# Substitutions in a minibinder against a gamma carbonic anhydrase family protein

The site on this bacterial gamma carbonic anhydrase family protein poses a mixed chemical problem. Its strands, loops and adjoining helix present greasy side chains alongside backbone polar groups and charged residues. A binder has to cover the nonpolar surface without stranding polar groups that would otherwise be satisfied by water.

Target sequence: MTTLYKFMDRAPSVHASAFIAPTACLVGDVRVKSDASIWFHTVIRADINTVSIGQSTNIQDGCLMHVTNNHPLVVGDRVTVGHGAILHGATIEADCLIGMGAIVLDGAMVGAHSVVAAGSIVAPGTQVPPGSLVMGVPGKVVREATSKDREMIDRGWQNYVGYRQSFRENLSALADE

Starting design, a 74-residue minibinder: SGGDDAADDALVERFFQELQGYDPRTREFSLAVIARQYALLAAGVSAEKVTGFLDRILAQLDEDEIFRLATLEP

Computed backbone of the complex, before any changes:
Amino acid sequence: MTTLYKFMDRAPSVHASAFIAPTACLVGDVRVKSDASIWFHTVIRADINTVSIGQSTNIQDGCLMHVTNNHPLVVGDRVTVGHGAILHGATIEADCLIGMGAIVLDGAMVGAHSVVAAGSIVAPGTQVPPGSLVMGVPGKVVREATSKDREMIDRGWQNYVGYRQSFRENLSALADE
Amino acid sequence: SGGDDAADDALVERFFQELQGYDPRTREFSLAVIARQYALLAAGVSAEKVTGFLDRILAQLDEDEIFRLATLEP
């Protein structure tokens, strides 16, 4: 089974310390920095623009990540992208939490230290100030992130840096049974 | 513009009342809030009214409950 795919002259660039799950699918110009982790069944397709995944960022299981000609996808450092999130042509600045099942669309900017709540939809072009909690369908800023929120976000990506190493060392496929 | 605001308002109020039966510290409450926002949109309720529905729910929650809703943590 192949996880990394070249498309035309574009190929993924993955730092040696990153973890890429065997069932993830990365296509084209996907740039994965140190200590990042990409989990099971996540699809990242950088066929017509770039996708950047920052240092120590975790992209949890079942995420879908794509771009447009005009909008690359940029995920900063120390970001948690929860299970089943959809990121399309957006910029997620450092130290954010994207809740499971959230959708962030073309040209949206999620400022540093922000939370996008689970199941929320951040509409195209939305500008989220740093330190915001965004919630809803459609998403809007509902309050500022507190220092307690930031501590919980920090613990999250730190845990995944550890999970990254554990999976790099301890994951093995079983024979058919 | 003039839609069927009375029917939409009635649906919003019904969903708000249904949520009053949940314990807001549970994952079931958080999922019920999310699902009802999507149901309102699917029923054609304006985004402004769906936002108002969410605002009413959040007004009943403290900061920790809001964060749990945002992360789906128990």
């Amino acid at each position: 089974m192949t996880t990394l795919y070249k498309f035309m002259d574009r190929a993924p660039s993955v730092h040696a310390s990153a973890f890429i799950a065997p069932t993830a699918c990365l296509v084209g110009d996907v740039r994965v920095k140190s200590d990042a982790s990409i989990w099971f069944h996540t699809v990242i397709r950088a066929d017509i623009n770039t996708v950047s995944i920052g240092q120590s960022t975790n992209i949890q299981d079942g995420c879908l990540m794509h771009v447009t000609n005009n909008h690359p996808l940029v995920v900063g450092d120390r970001v948690t992208v929860g299970h089943g999130a959809i990121l399309h042509g957006a910029t997620i600045e450092a130290d954010c939490l994207i809740g499971m099942g959230a959708i962030v669309l073309d040209g949206a900017m999620v400022g540093a230290h922000s939370v996008v709540a689970a199941g929320s939809i951040v509409a195209p072009g939305t500008q989220v100030p740093p330190g915001s909690l965004v919630m809803g369908v459609p998403g809007k800023v509902v309050r500022e992130a507190t220092s307690k929120d930031r501590e919980m976000i920090d613990r999250g990506w730190q845990n995944y840096v550890g999970y990254r190493q554990s999976f790099r060392e301890n994951l093995s496929a079983l024979a058919d049974e | 513009s003039g839609g069927d605001d009375a029917a939409d308002d009635a649906l919003v109020e019904r969903f708000f009342q249904e949520l009053q039966g949940y314990d807001p510290r549970t994952r079931e409450f958080s999922l019920a809030v999310i699902a009802r926002q999507y149901a309102l949109l699917a029923a054609g309720v304006s985004a402004e009214k769906v936002t108002g529905f969410l605002d009413r729910i959040l007004a009943q929650l403290d900061e920790d409950e809001i964060f749990r809703l945002a992360t789906l943590e128990p």

All structures and outcomes here are predictions, with no measured affinities behind them. Each mutant is built on and compared with the working design, the best one up to that point. Substitutions always refer to the binder.

## Phe67Trp

Phe67Trp scores above the starting design. In helix 4, phenylalanine touches only target Met152, whereas tryptophan also reaches Leu97, Val115 and Asp149. The larger indole ring probably covers more of this mostly nonpolar patch. The mutant becomes the working design.

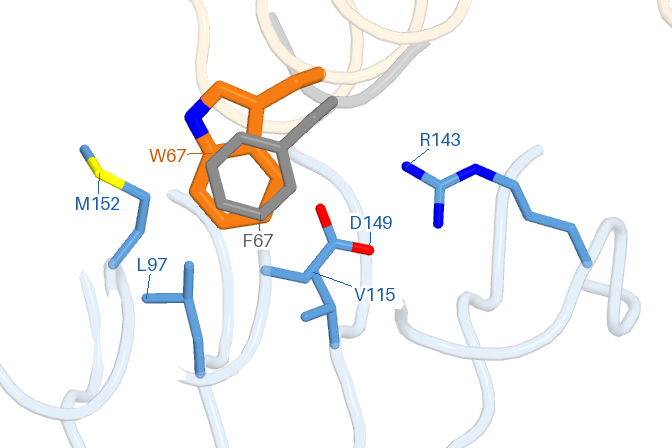
Phe67Trp, with the old side chain in gray, the new one in orange, and target Leu97, Val115, Arg143, Asp149 and Met152 in blue. In every panel, a dashed line is a polar contact in that particular model; the discussion ignores those that don't recur across predictions.

## Asp55Glu, Trp67His and Leu72Met

With Asp55Glu, Trp67His and Leu72Met, computed binding goes down. Position 55 in helix 3 loses its salt bridge to target Lys140, and binder Thr51 also slips off that lysine. Histidine hydrogen-bonds to target Asp149 and lies against Lys148 and Met152, but gives up Leu97 and Val115. Methionine in the terminal loop keeps leucine's target partners, Met100 and Ala118, while binder Thr71 gains contact with target Met152. The lost ion pair and smaller ring are both plausible costs, and the set is dropped.

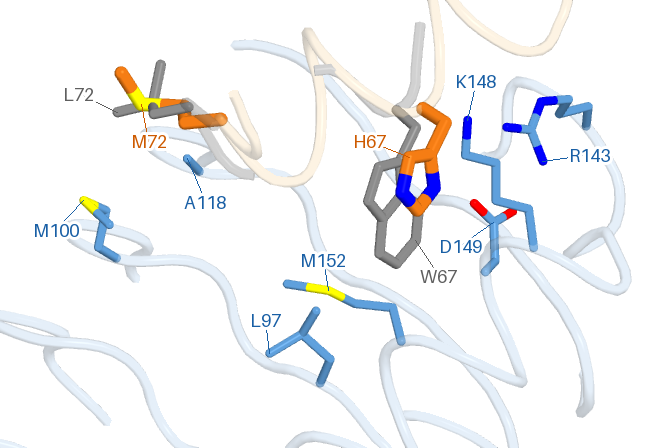
Trp67His and Leu72Met with target Leu97, Met100, Ala118, Lys148, Asp149 and Met152.

## Ile34Leu and Tyr38Ile

The Ile34Leu and Tyr38Ile pair underperforms in silico. Position 34 in helix 2 merely grazes the target with either side chain. Nearby, Tyr38 hydrogen-bonds to the backbone of target Gly119 and rests on Ile121 and Val137; isoleucine, shorter and lacking a hydroxyl, does neither. Binder Gln37 loses its hydrogen bond to target Val137, and Ala47 leaves target Pro138. A new backbone hydrogen bond from binder Glu63 to target Arg143 apparently cannot compensate, so neither substitution is kept.

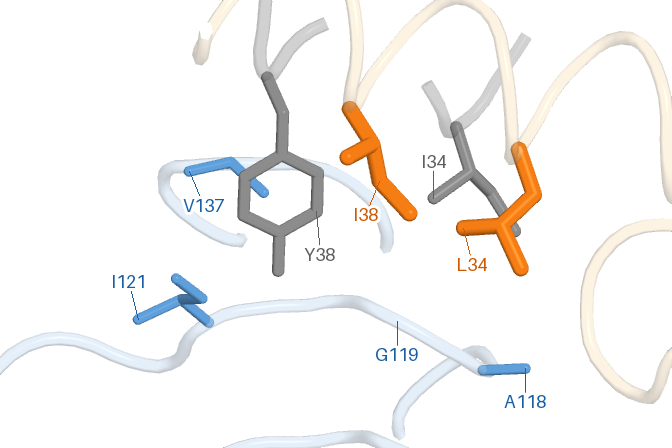
Ile34Leu and Tyr38Ile with target Ala118, Gly119, Ile121 and Val137.

## Ala47Pro

Ala47Pro scores about level with the working design. Either residue at this helix 3 position sits against target Pro138, suggesting that both supply an adequate small nonpolar surface. Alanine stays.

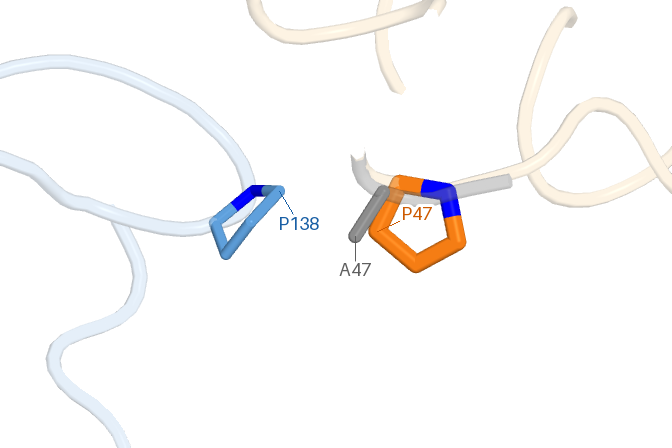
Ala47Pro beside target Pro138.

## Ala70Val

Ala70Val makes the design less likely to bind, by the model. Ala70 in helix 4 nestles against target Ala117 and forms a backbone-to-backbone hydrogen bond with Ala118. With valine, the binder has no reliable placement on the target. A branched side chain may be hard to fit where the backbones approach so closely, and alanine is retained.

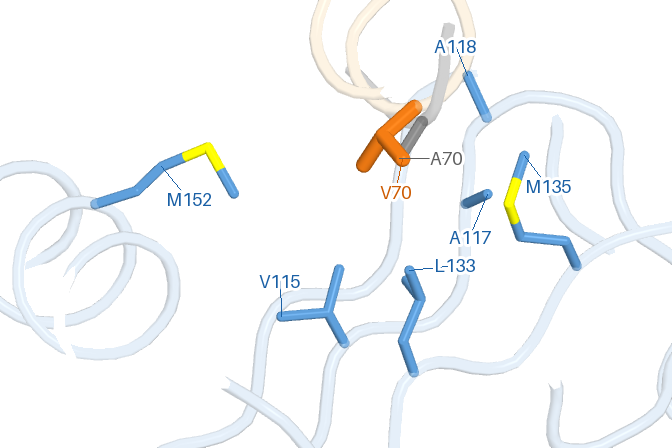
Ala70Val with target Val115, Ala117, Ala118, Leu133 and Met135.

## Tyr38Asn, Leu41Ile and Ala70Phe

Combining Tyr38Asn, Leu41Ile and Ala70Phe scores far below the working design. The binding mode becomes uncertain, so no new contacts can be assigned. The mutant removes the tyrosine that reaches target Gly119, reshapes a helix 2 residue touching target Val137, and puts a bulky ring in alanine's place. Any of these could contribute, and all are discarded.

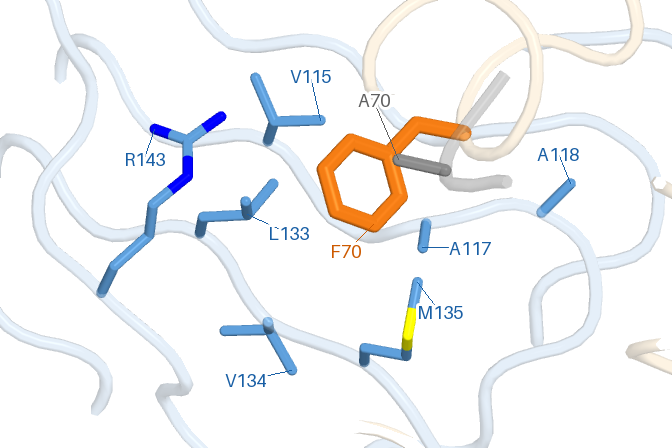
Ala70Phe with target Ala117, Ala118, Leu133, Met135 and Arg143.

## Leu41Met, Ile66Ala and Ala70Glu

The modelled interface deteriorates with Leu41Met, Ile66Ala and Ala70Glu. Again, the model cannot settle on a binding mode. Beforehand, Leu41 touches target Val137, and Ile66 in helix 4 brushes target Leu133, Met135 and Arg143. Glutamate at position 70 would bring both bulk and charge to a nonpolar spot, though its effect cannot be separated from the others. The working design is unchanged.

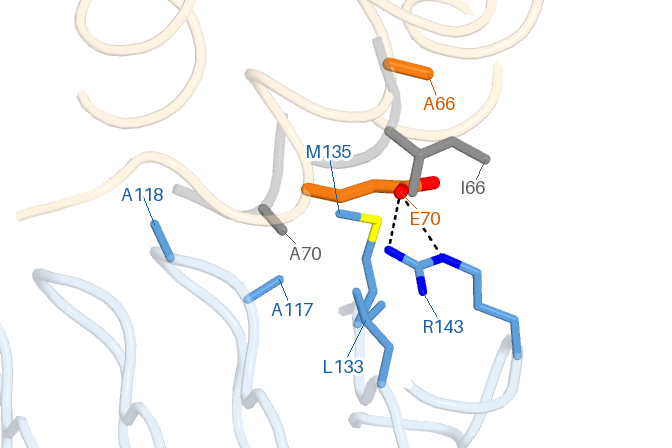
Ile66Ala and Ala70Glu with target Ala117, Ala118, Leu133, Met135 and Arg143.

## Ala70Ile

Ala70Ile lowers computed binding. Isoleucine preserves the contact with target Ala117 and the hydrogen bond to Ala118, and adds Leu133. Elsewhere, however, binder Tyr38 loses its bond to target Gly119, and Trp67 loses target Leu97 and Asp149. The extra bulk seems to be accommodated by shifting other parts of the interface, so alanine remains.

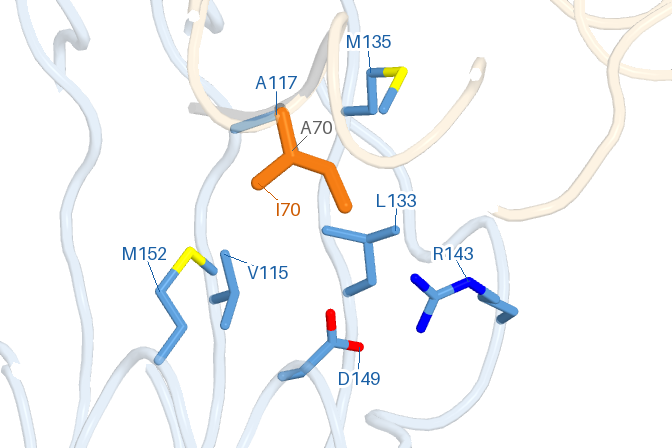
Ala70Ile with target Val115, Ala117, Leu133, Met135, Asp149 and Met152.

## Glu63Asp

Glu63Asp outperforms the working design in silico. Glutamate in helix 4 only skims target Arg143 and Thr146. Aspartate lies against Arg143, forming a salt bridge and a backbone hydrogen bond with it, while binder Ile66 and Ala70 settle onto target Leu133. Since the charge is unchanged, the shorter side chain probably places the carboxylate better. Asp63 is carried forward.

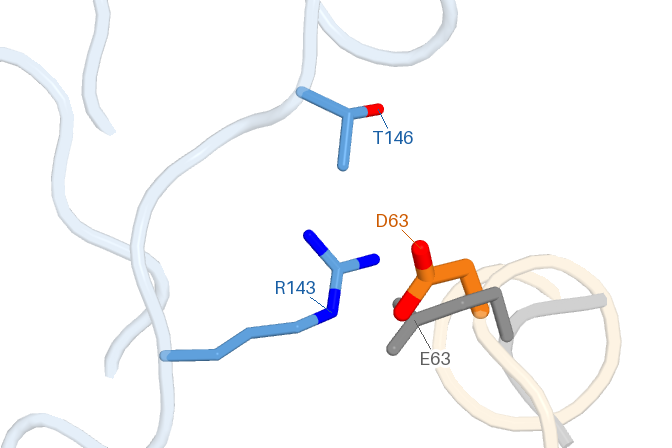
Glu63Asp with target Arg143 and Thr146.

## Val50Ser, Leu58Ala and Ala70Pro

Computed binding falls steeply with Val50Ser, Leu58Ala and Ala70Pro, and no dependable complex emerges. In helix 3, Val50 has only a glancing contact with target Val137, but Leu58 covers target Met135 and Val142, which alanine is probably too short to do. Proline lacks an amide hydrogen and may distort the backbone that pairs with target Ala118. The individual costs are unresolved, and none of the substitutions is adopted.

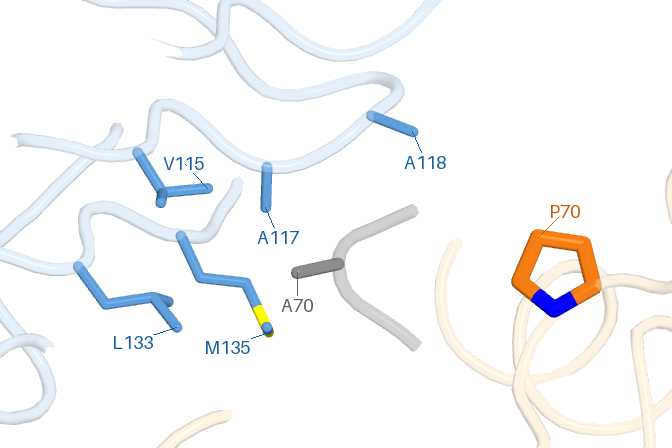
Ala70Pro, overlaid on the earlier design's pose, with target Val115, Ala117, Ala118, Leu133 and Met135.

## Leu31Glu, Arg36Ala and Pro74Asp

Leu31Glu, Arg36Ala and Pro74Asp together score above the working design. Positions 31 and 36 lie in helix 2 and position 74 ends the chain; none has a persistent target contact before or after. Binder Tyr38 even loses touch with target Ile121. The binder becomes more negatively charged, but the contacts do not explain the gain. All three substitutions enter the working design.

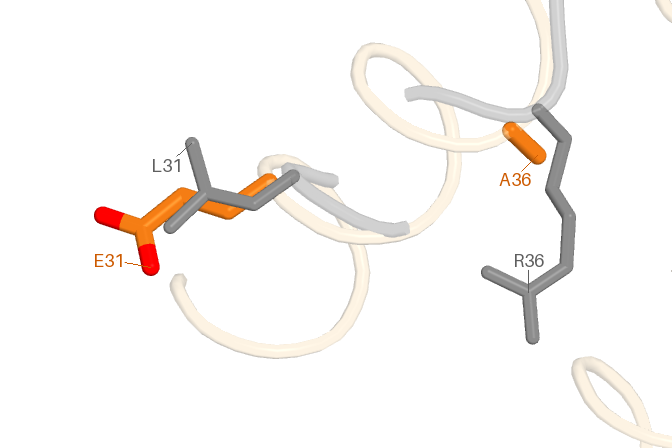
Leu31Glu and Arg36Ala, with no target residue near enough to be drawn.

## Tyr38Ala, Leu41Met and Asp64Tyr

A mutant carrying Tyr38Ala, Leu41Met and Asp64Tyr is less likely to bind, by the model. Alanine loses tyrosine's hold on target Gly119 and Val137, and position 64 in helix 4 forfeits its salt bridge to target Lys148. Methionine keeps leucine's contact with Val137. Binder Trp67 gains target Ile153, but the Gln37 hydrogen bond disappears, as does packing by Ala47 and Asp63. Losing polar anchors at both ends of the site is the likely cost, and the mutant is set aside.

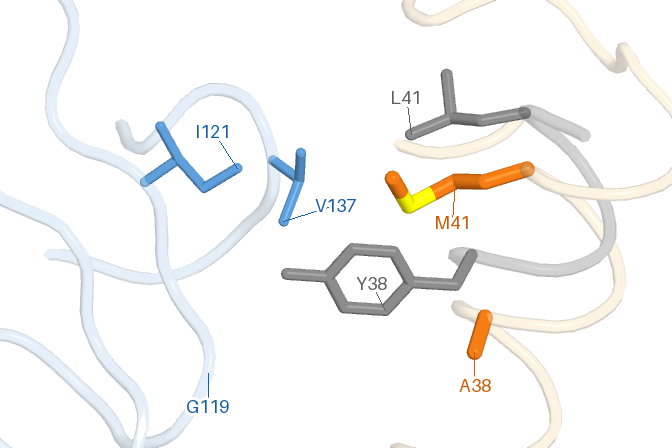
Tyr38Ala and Leu41Met with target Gly119, Ile121 and Val137.

## Val50Arg and Leu69Met

With Val50Arg and Leu69Met, the modelled interface improves. Where valine hardly reaches target Val137, the long arginine hydrogen-bonds to its backbone. Methionine in helix 4 touches target Met135, as leucine does. Binder Tyr38 regains target Ile121, while Leu41 leaves Val137. The new hydrogen bond is an attractive explanation, but neither substitution is tested alone. Both are carried forward.

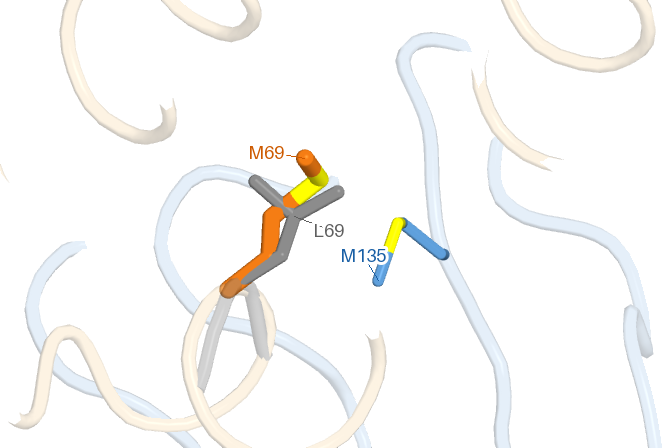
Leu69Met beside target Met135.

## Tyr38Glu

Tyr38Glu scores below the working design. Glutamate maintains none of tyrosine's contacts with target Gly119, Ile121 and Val137, and binder Gln37 also lets go of Val137. As in the isoleucine and alanine mutants, replacing the tyrosine disturbs its neighbor, suggesting that the ring and hydroxyl help seat this stretch of helix 2. Tyrosine is kept.

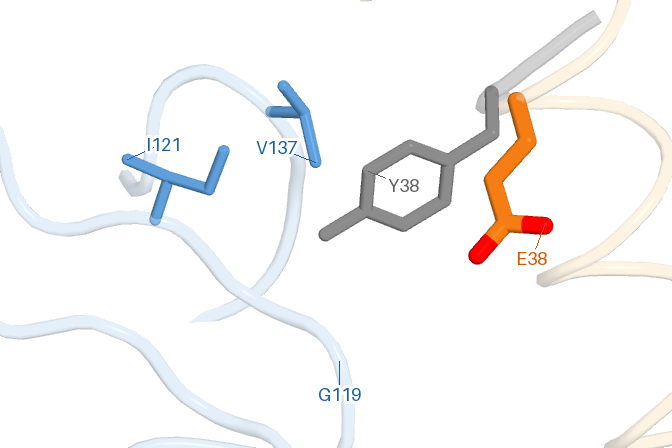
Tyr38Glu with target Gly119, Ile121 and Val137.

## Thr51Ile

Thr51Ile underperforms in silico. Isoleucine in helix 3 retains threonine's contact with target Lys140 and adds Pro138, so lost contacts do not account for the result. A small polar residue may simply be a better neighbor for the lysine. Threonine stays.

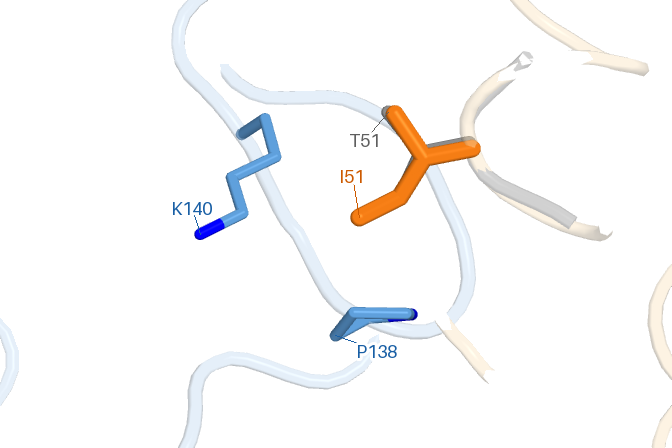
Thr51Ile with target Pro138 and Lys140.

## Gln37Asn

Computed binding goes down with Gln37Asn. Glutamine in helix 2 rests on target Val137 and hydrogen-bonds to its backbone, whereas asparagine only brushes Gly136 and Val137. The same amide, one methylene shorter, apparently cannot span the gap. Glutamine is retained.

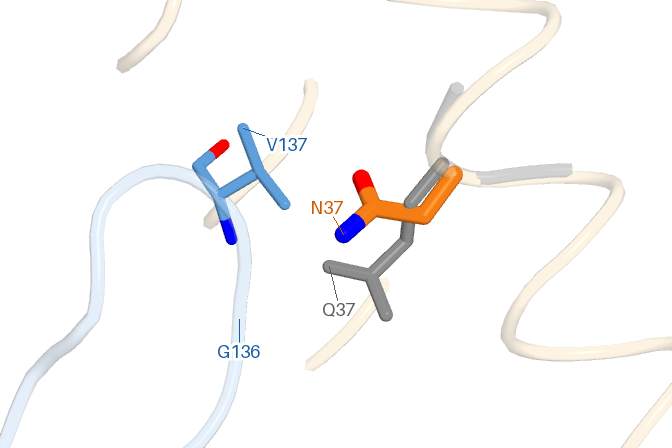
Gln37Asn with target Gly136 and Val137.

## The resulting design and the target's preferences

The best design carries Leu31Glu, Arg36Ala, Val50Arg, Glu63Asp, Phe67Trp, Leu69Met and Pro74Asp. It scores far above the starting design, and its interface is predicted with confidence.

Final sequence: SGGDDAADDALVERFFQELQGYDPRTREFSEAVIAAQYALLAAGVSAEKRTGFLDRILAQLDDDEIWRMATLED

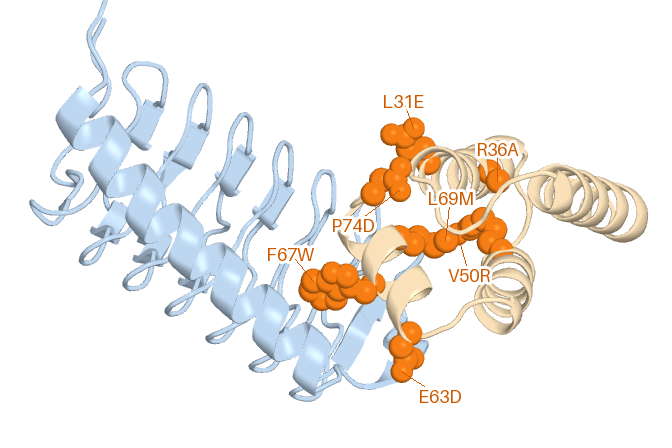
The whole final complex, with the target in pale blue, the binder in pale orange, and side chains that differ from the start as orange spheres.

The predictions favor a large aromatic at binder position 67, where tryptophan ends up against target Asp149, Met152 and Ile153, and a small alanine at 70, beside the backbone pairing with target Ala118. Nonpolar binder residues 54, 58 and 69 cover target Met135, while Ile66 meets target Leu133 and Leu72 meets target Met100.

Around this core, the favored polar side chains have the right reach. Binder Tyr38 bonds to the backbone of target Gly119, and Gln37 and Arg50 to that of Val137. Binder aspartates 55, 63 and 64 pair with target Lys140, Arg143 and Lys148, respectively.

The predictions argue against enlarging Ala70, replacing Tyr38, shortening Gln37 or exchanging Thr51 for isoleucine. Mutants that break the salt bridges at 55 or 64 also score lower, though each carries other substitutions. Added nonpolar contact does not by itself raise predicted binding, and is best sought where it leaves the polar anchors in place.